Improving a two-helix minibinder against a bacterial response regulator

The binder covers a mostly helical surface of a bacterial two-component system response regulator, where a patch of leucine, isoleucine and threonine side chains is bordered by acidic residues.

Target sequence: MNPKIMIVDDDQKLCDLYRAVFTAQGYKVCVAQNGEEALTKVTEEKPDLVLLDIMMPNIHGLHILDIMKATPEVSNTKIIMLTALSDEQTKEKAMAYGATDFIVKSETTMGEVLERVQKALTRG

Starting binder, 68 residues: SRRRRRLRRMIRIFRRQQKALIRRYDRVQRRYDRTGSEEDRRLLRRVRDPIRIIAKIIARYKRKLRRA

Structure prediction before any mutation:
């Protein structure tokens, strides 16, 4: 059974890149390009893990994290923040809100992202 | 129509999420009523934001449904 990854980011080119990379690694992939889509797709697709950007136009990713963690059907879904934001306060909030990990895009290679996703999925 | 059915489904999902957030708010409110703690007061303010955001999303999608 192949794990399903949901990618939440408003940058279409980045989503296309992550889709190609994760699909090549054998993952099932779904994409949401905004918060409203993410909130509906997480309950419909029931992904094993969500890669969630914080800086999106209408709904801040920390609010998406809050809503998902409060929603019983998906409160146990693993959520990794994958974002350009690097400040420690934002990282602390994300982890306190229940994120599994916090990845800064500019500081992390694609191989490292893959490794952190695999680690999150195997820790149960 | 297919579009109307999709919009109704999305609104149902948003309403469930809103109810879950309101239940969380109510639990924290009851704890705050007992403790008076500043931590619980901050948490009440924090949880209120996503409740308001979901309410706006529901209103927007209801308007889309009426136009469909």
């Amino acid at each position: 059974m192949n794990p399903k990854i949901m990618i939440v980011d408003d940058d279409q080119k980045l989503c296309d890149l992550y889709r190609a990379v994760f699909t090549a690694q054998g993952y099932k992939v779904c994409v949401a390009q905004n918060g409203e889509e993410a909130l509906t797709k997480v309950t419909e697709e029931k992904p094993d893990l969500v890669l969630l950007d914080i800086m999106m136009p209408n709904i801040h990713g920390l609010h998406i994290l809050d809503i998902m963690k409060a929603t019983p059907e998906v409160s146990n879904t693993k959520i990794i923040m994958l974002t350009a934001l690097s400040d420690e306060q934002t990282k602390e909030k994300a982890m306190a809100y229940g994120a599994t990990d916090f990845i800064v895009k500019s500081e992390t290679t694609m191989g490292e992202v893959l490794e952190r996703v695999q680690k999150a999925l195997t820790r149960g | 129509s297919r579009r109307r059915r999709r919009l109704r489904r999305m609104i149902r999902i948003f309403r469930r999420q809103q109810k879950a957030l309101i239940r969380r708010y109510d639990r924290v409110q009851r704890r705050y009523d007992r403790t008076g703690s500043e931590e619980d007061r901050r948490l009440l303010r924090r949880v209120r934001d996503p409740i308001r955001i979901i309410a706006k999303i529901i209103a927007r999608y209801k308007r889309k449904l009426r136009r469909a």

All structures and outcomes here are computational predictions that no experiment has checked. Each mutant is built on the best design so far, the incumbent, and compared with it. Edits always refer to the binder.

The first mutant is I13H. In the binder's first helix, Ile13 rests against the target's Thr40, Thr43 and Glu44. The calculation strongly disfavors the edit, and no reliable binding mode emerges. A polar ring probably cannot match the fit of isoleucine against the threonine methyl groups.

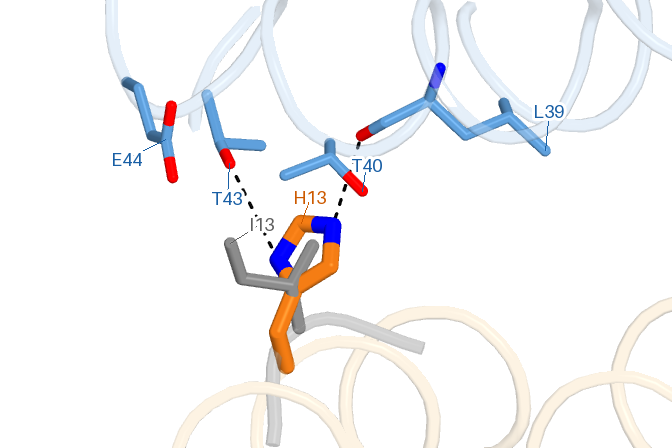
I13H beside target Thr40, Thr43 and Glu44, with the old side chain gray, the new one orange and the target's residues blue. Only one of the repeated predictions is pictured each time, with dashes for its possible hydrogen bonds; the discussion ignores those that don't recur across predictions.

R9I+M10F changes Arg9, which grazes the target's Glu44, and Met10, which lies on its Thr40. This mutant is inferior by the score and cannot be placed with confidence. Losing a positive charge near the glutamate or stiffening the side chain over Thr40 could each be responsible.

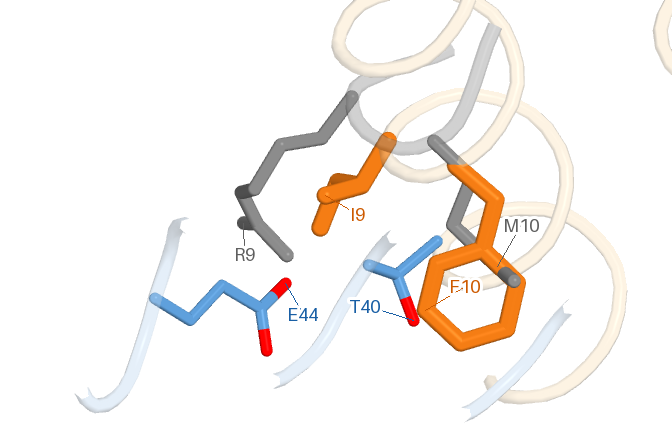
R9I+M10F near target Thr40 and Glu44.

Q17F replaces a glutamine that hydrogen-bonds to the backbone of target Leu39 and touches Ile67 and Thr71. The modelled interaction gets much stronger. Phe17 packs against all three residues, and covering this largely nonpolar patch with a ring apparently outweighs the lost hydrogen bond. Elsewhere, binder Ala20 reaches Thr71 and Tyr61 gains a hydrogen bond to target Glu36, while a few packing contacts lapse. The mutant becomes the incumbent.

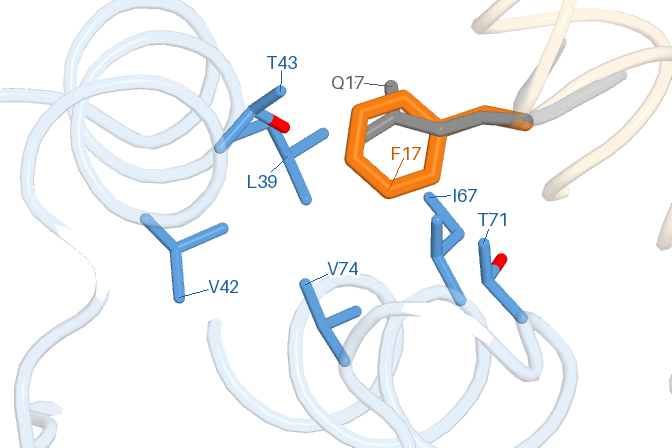
Q17F among target Leu39, Ile67, Thr71 and Val74.

R9H+P50Y alters Arg9, now in a salt bridge with target Glu44, and Pro50, which meets target Ile67 from the second helix. The calculation favors the pair. His9 hydrogen-bonds to Glu44, while Tyr50 spreads over the target's His63, Asp66 and Ile67 and hydrogen-bonds to Asp66. Binder Arg46 also gains a hydrogen bond to target Tyr97, though Ile53 and Ile54 give up some packing. The tyrosine's broader reach is a plausible explanation, but neither edit is tested alone. Both are carried forward.

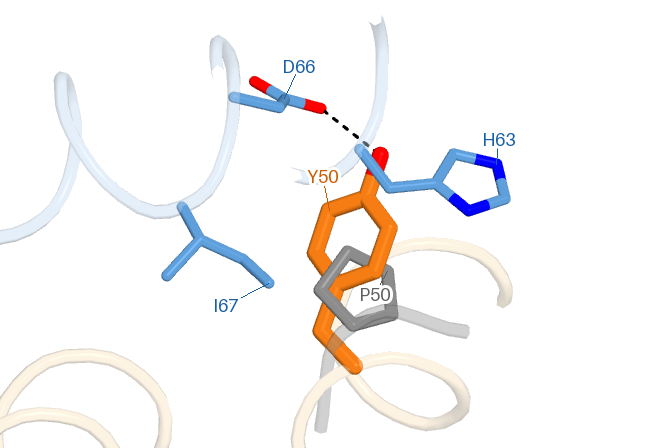
P50Y against target His63, Asp66 and Ile67.

F17S+L21R exchanges the ring lying on target Leu39, Ile67 and Thr71, along with a leucine that also touches Ile67. The result is computed to be highly unfavorable, with no dependable model of the complex. A small polar residue and a charged one presumably leave the nonpolar patch poorly covered.

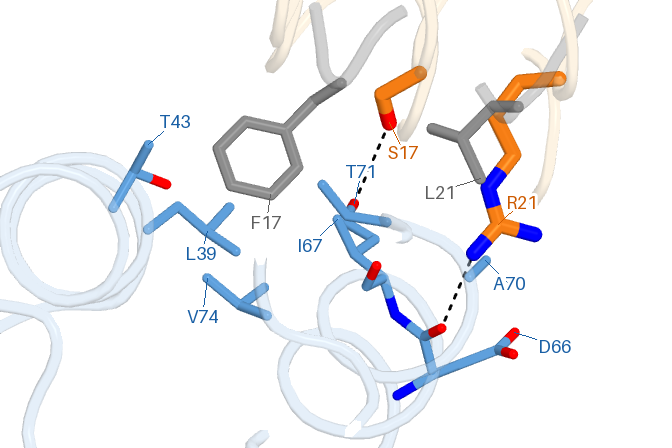
F17S+L21R near target Leu39, Ile67, Ala70 and Thr71.

In F14L, the outgoing phenylalanine contacts the target's Glu36 and Leu39. The modelled interaction becomes much weaker. Leu14 reaches only Leu39, and despite some new contacts elsewhere, binder Arg24 loses its salt bridge to target Asp66 and Tyr61 its hydrogen bond to Glu36. Hydrophobicity alone seems insufficient here; the ring's size and shape may help seat both helices.

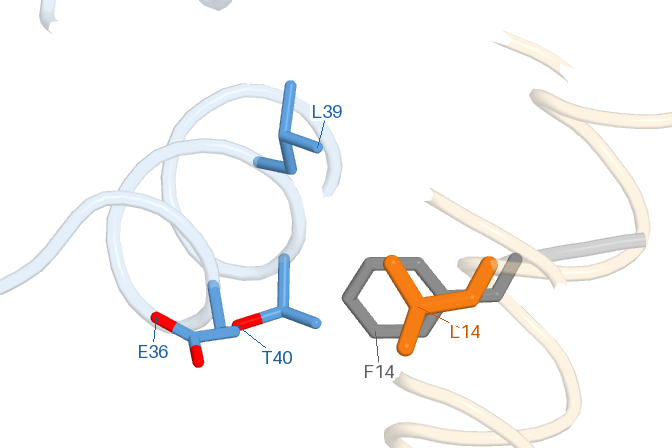
F14L beside target Glu36, Leu39 and Thr40.

R46Y+I54K involves Arg46, which forms a salt bridge with target Asp66 and both packs against and hydrogen-bonds to Tyr97, and Ile54, which only brushes target Leu39. By the score this mutant is far inferior, and its placement is uncertain. Tyrosine cannot supply the salt bridge, and lysine puts a charge near a nonpolar surface, so either may be costly.

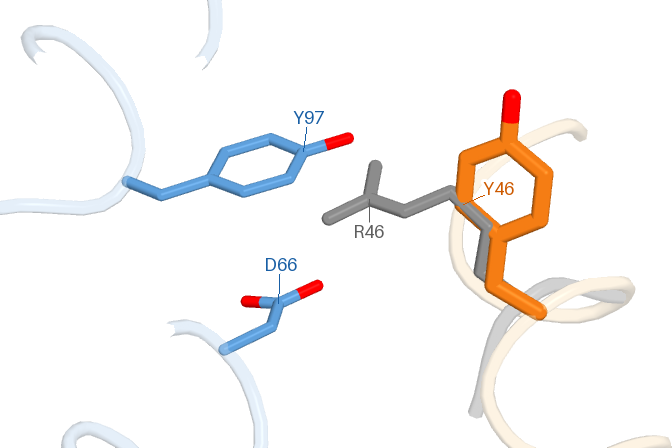
R46Y near target Asp66 and Tyr97, with the mutant laid onto the earlier design's pose.

M10S+F17M shrinks the residue on target Thr40 and swaps the ring on Leu39, Ile67 and Thr71 for a flexible chain. The calculation disfavors this by a wide margin. Ser10 scarcely reaches Thr40, and Met17 retains only Leu39. Thinner packing at both sites probably contributes.

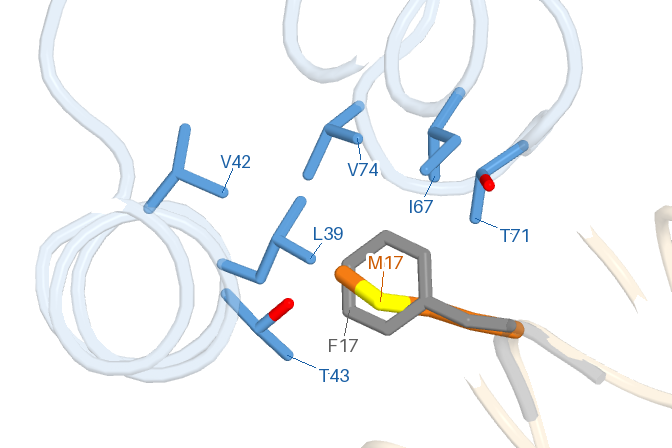
F17M among target Leu39, Ile67 and Thr71.

I13R+A20E puts charges in place of Ile13, on the target's Thr40, Thr43 and Glu44, and Ala20, on its Thr71. The pair is computed to be very unfavorable and yields no trustworthy complex. Although arginine might seem to suit Glu44, this result and I13H together suggest that position 13 needs nonpolar packing. Glu20 may add a penalty of its own.

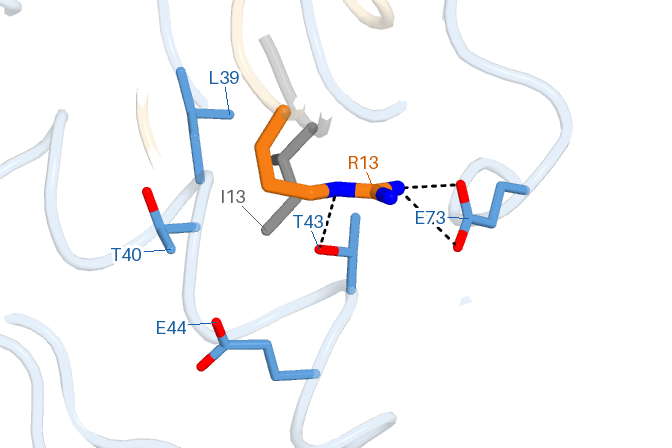
I13R near target Thr40, Thr43, Glu44 and Glu73.

F17Y+L21R adds a hydroxyl to the ring on target Leu39, Ile67 and Thr71, and again replaces the leucine on Ile67. The modelled interaction weakens sharply. Yet Tyr17 keeps the packing and hydrogen-bonds to Thr43 and the Leu39 backbone, while Arg21 hydrogen-bonds to Thr71 and the backbone of target Ala70. These contacts do not explain the loss. One possibility is that stripping water from the new polar groups costs more than their bonds return.

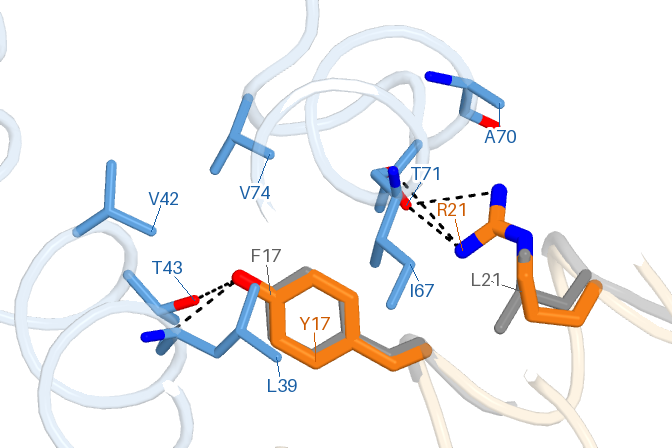
F17Y+L21R among target Leu39, Thr43, Ile67, Ala70 and Thr71.

R16M+V28A changes Arg16, now in only glancing contact with target Thr43 and Glu73, and Val28, which has no lasting contact with the target. This mutant is superior by the score. Met16 settles against Thr43, Thr71 and Glu73, while Ala28 stays clear of the interface. The added packing is the likelier cause, although an effect of alanine on the helix cannot be excluded. Both edits join the incumbent.

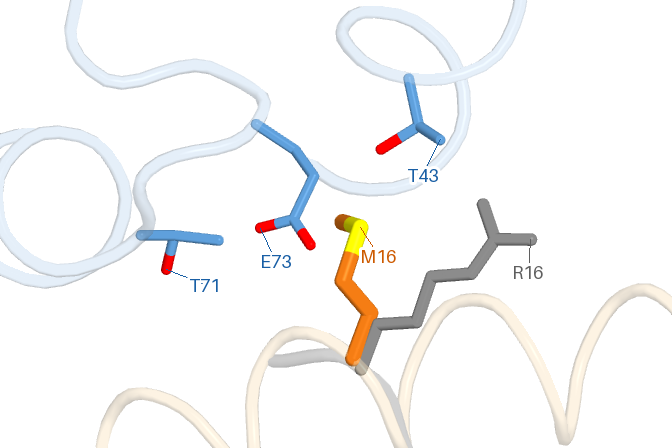
R16M against target Thr43, Thr71 and Glu73.

M10F+L21Y places rings where methionine touches target Thr40 and leucine touches Ile67. The calculation heavily disfavors it. Phe10 stays on Thr40, and Tyr21 contacts the target's Asp66, Ile67 and Ala70, with a hydrogen bond to Asp66. However, binder Arg46 loses its salt bridge to Asp66 and its packing on Tyr97, so the tyrosine may be displacing a more useful partner. M10F, present in an earlier losing pair, also remains suspect.

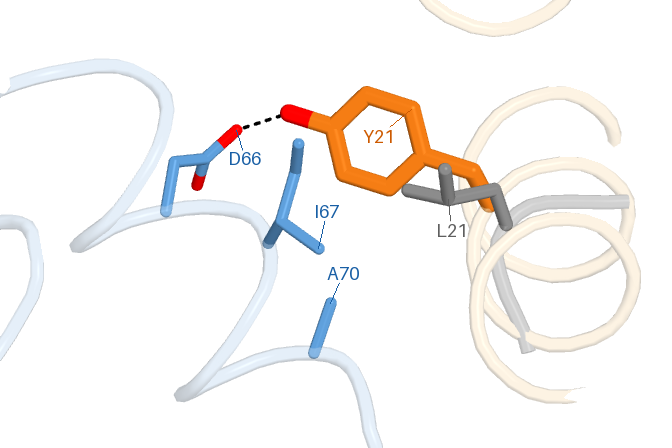
L21Y beside target Asp66, Ile67 and Ala70.

R31A+I57F combines an arginine lacking any steady target contact with an isoleucine that leans on target Glu36. The modelled interaction is essentially unchanged. Ala31 remains uninvolved, and Phe57 touches target Ile59 as well as Glu36. The incumbent stays.

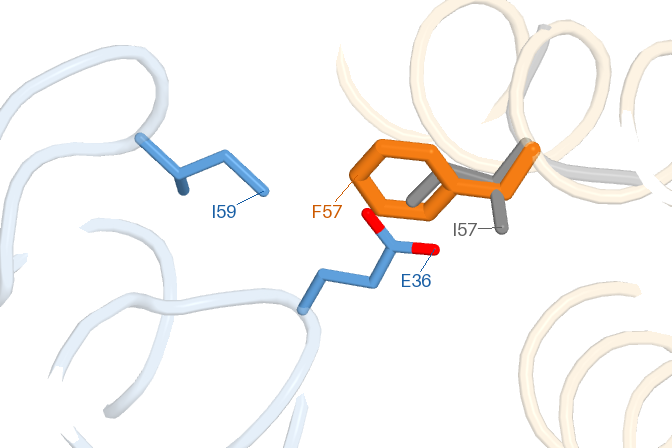
I57F with target Glu36 and Ile59, in the mutant carrying R31A.

R48K+I57F pairs the same edit over target Glu36 with a change at Arg48, also without a regular target partner. The computed effect is neutral. Phe57 again adds Ile59, and Lys48 keeps the charge without engaging the target.

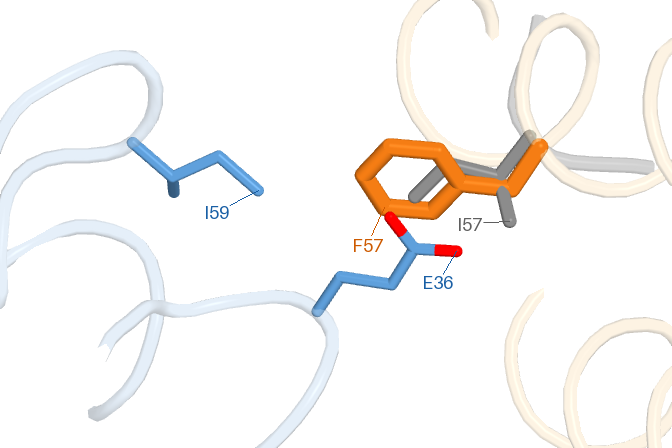
I57F with target Glu36 and Ile59, in the mutant carrying R48K.

I57F alone isolates the replacement of the isoleucine on target Glu36. By the score it is level with the incumbent and is not kept. The extra contact with Ile59 thus brings no evident gain, and the edits at positions 31 and 48 appear to have masked nothing.

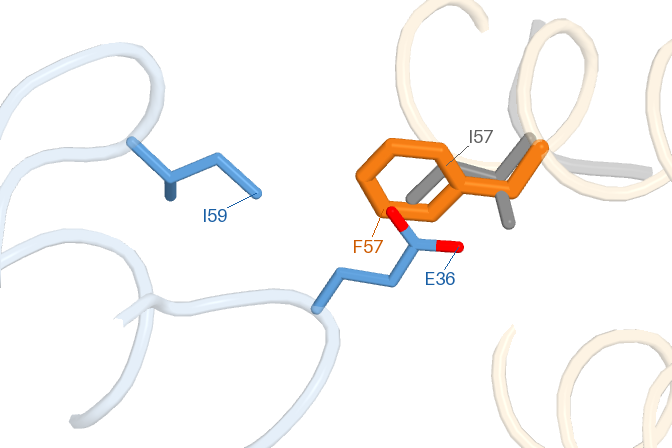
The single edit I57F with target Glu36 and Ile59.

A20Q+R46L alters the alanine on target Thr71 and the arginine holding Asp66 and Tyr97. The modelled interaction gets far weaker. Gln20 contacts the target's Ile67 and Ala70 instead, Leu46 merely skims His63, and binder Arg6 loses its salt bridge to Glu44. Losing the Arg46 contacts is a likely cause, though the larger residue at position 20 may also shift the binder.

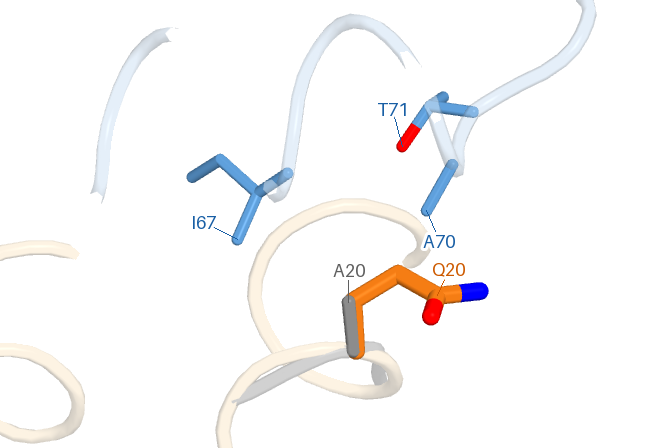
A20Q near target Ile67, Ala70 and Thr71, with the old binder laid onto the new pose.

Y61H replaces a tyrosine that packs against target Glu36 and hydrogen-bonds to it. The calculation shows no real preference, so the incumbent stands. His61 keeps the hydrogen bond without the packing, suggesting that the packing adds little.

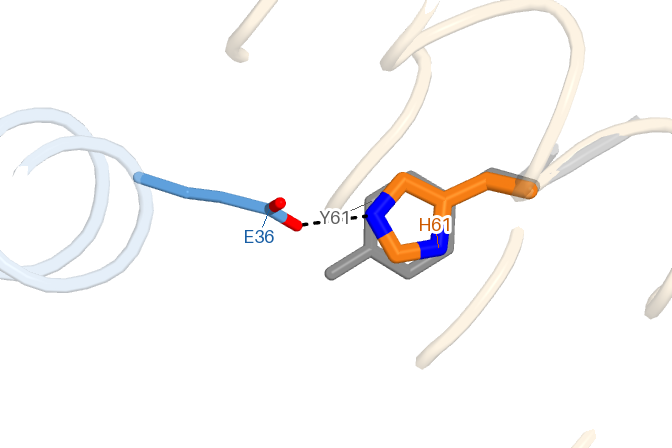
Y61H beside target Glu36.

R60K+Y61H repeats that edit and changes the arginine in a salt bridge with target Glu36. This too is computed to be about neutral and is not adopted. Lys60 preserves the salt bridge and His61 the hydrogen bond, so the glutamate seems to accept either set of partners.

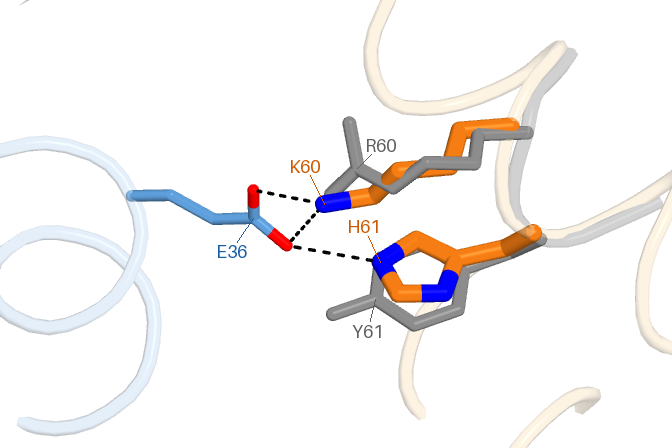
R60K+Y61H around target Glu36.

The best design overall carries R9H+R16M+Q17F+V28A+P50Y. It is far superior to the starting binder by the score, and its interface is predicted with confidence.

Final binder: SRRRRRLRHMIRIFRMFQKALIRRYDRAQRRYDRTGSEEDRRLLRRVRDYIRIIAKIIARYKRKLRRA

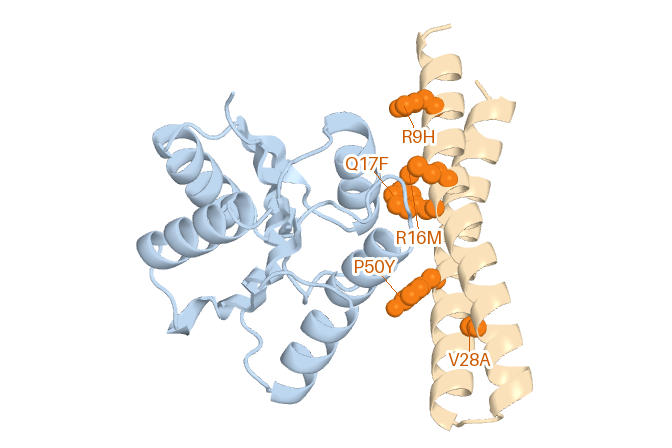
The final complex, with the target pale blue, the binder pale orange and side chains that differ from the start as orange spheres.

The predictions favor a nonpolar center on the binder's first helix. Phe17 covers the target's Leu39, Ile67, Thr71 and Val74, Phe14 spans Glu36 and Leu39, and Ile13 fits against Thr40, Thr43 and Glu44. These have the clearest support, from single edits. Paired edits suggest methionine at positions 10 and 16, alanine at 20, leucine at 21, and a tyrosine at 50 that both covers target Ile67 and hydrogen-bonds to Asp66.

Around this center, the favored designs meet the target's acidic residues with positive charges and hydrogen-bonding groups: Arg6 and His9 at Glu44, Arg24 and Arg46 at Asp66, and Arg60 and Tyr61 at Glu36. Positions 57, 60 and 61 tolerate the substitutions tried, whereas both mutants lacking Arg46 fare badly. The calculations argue against shrinking the central rings, bringing polar or charged groups onto the nonpolar patch, and adding contacts at the expense of the Asp66 salt bridges.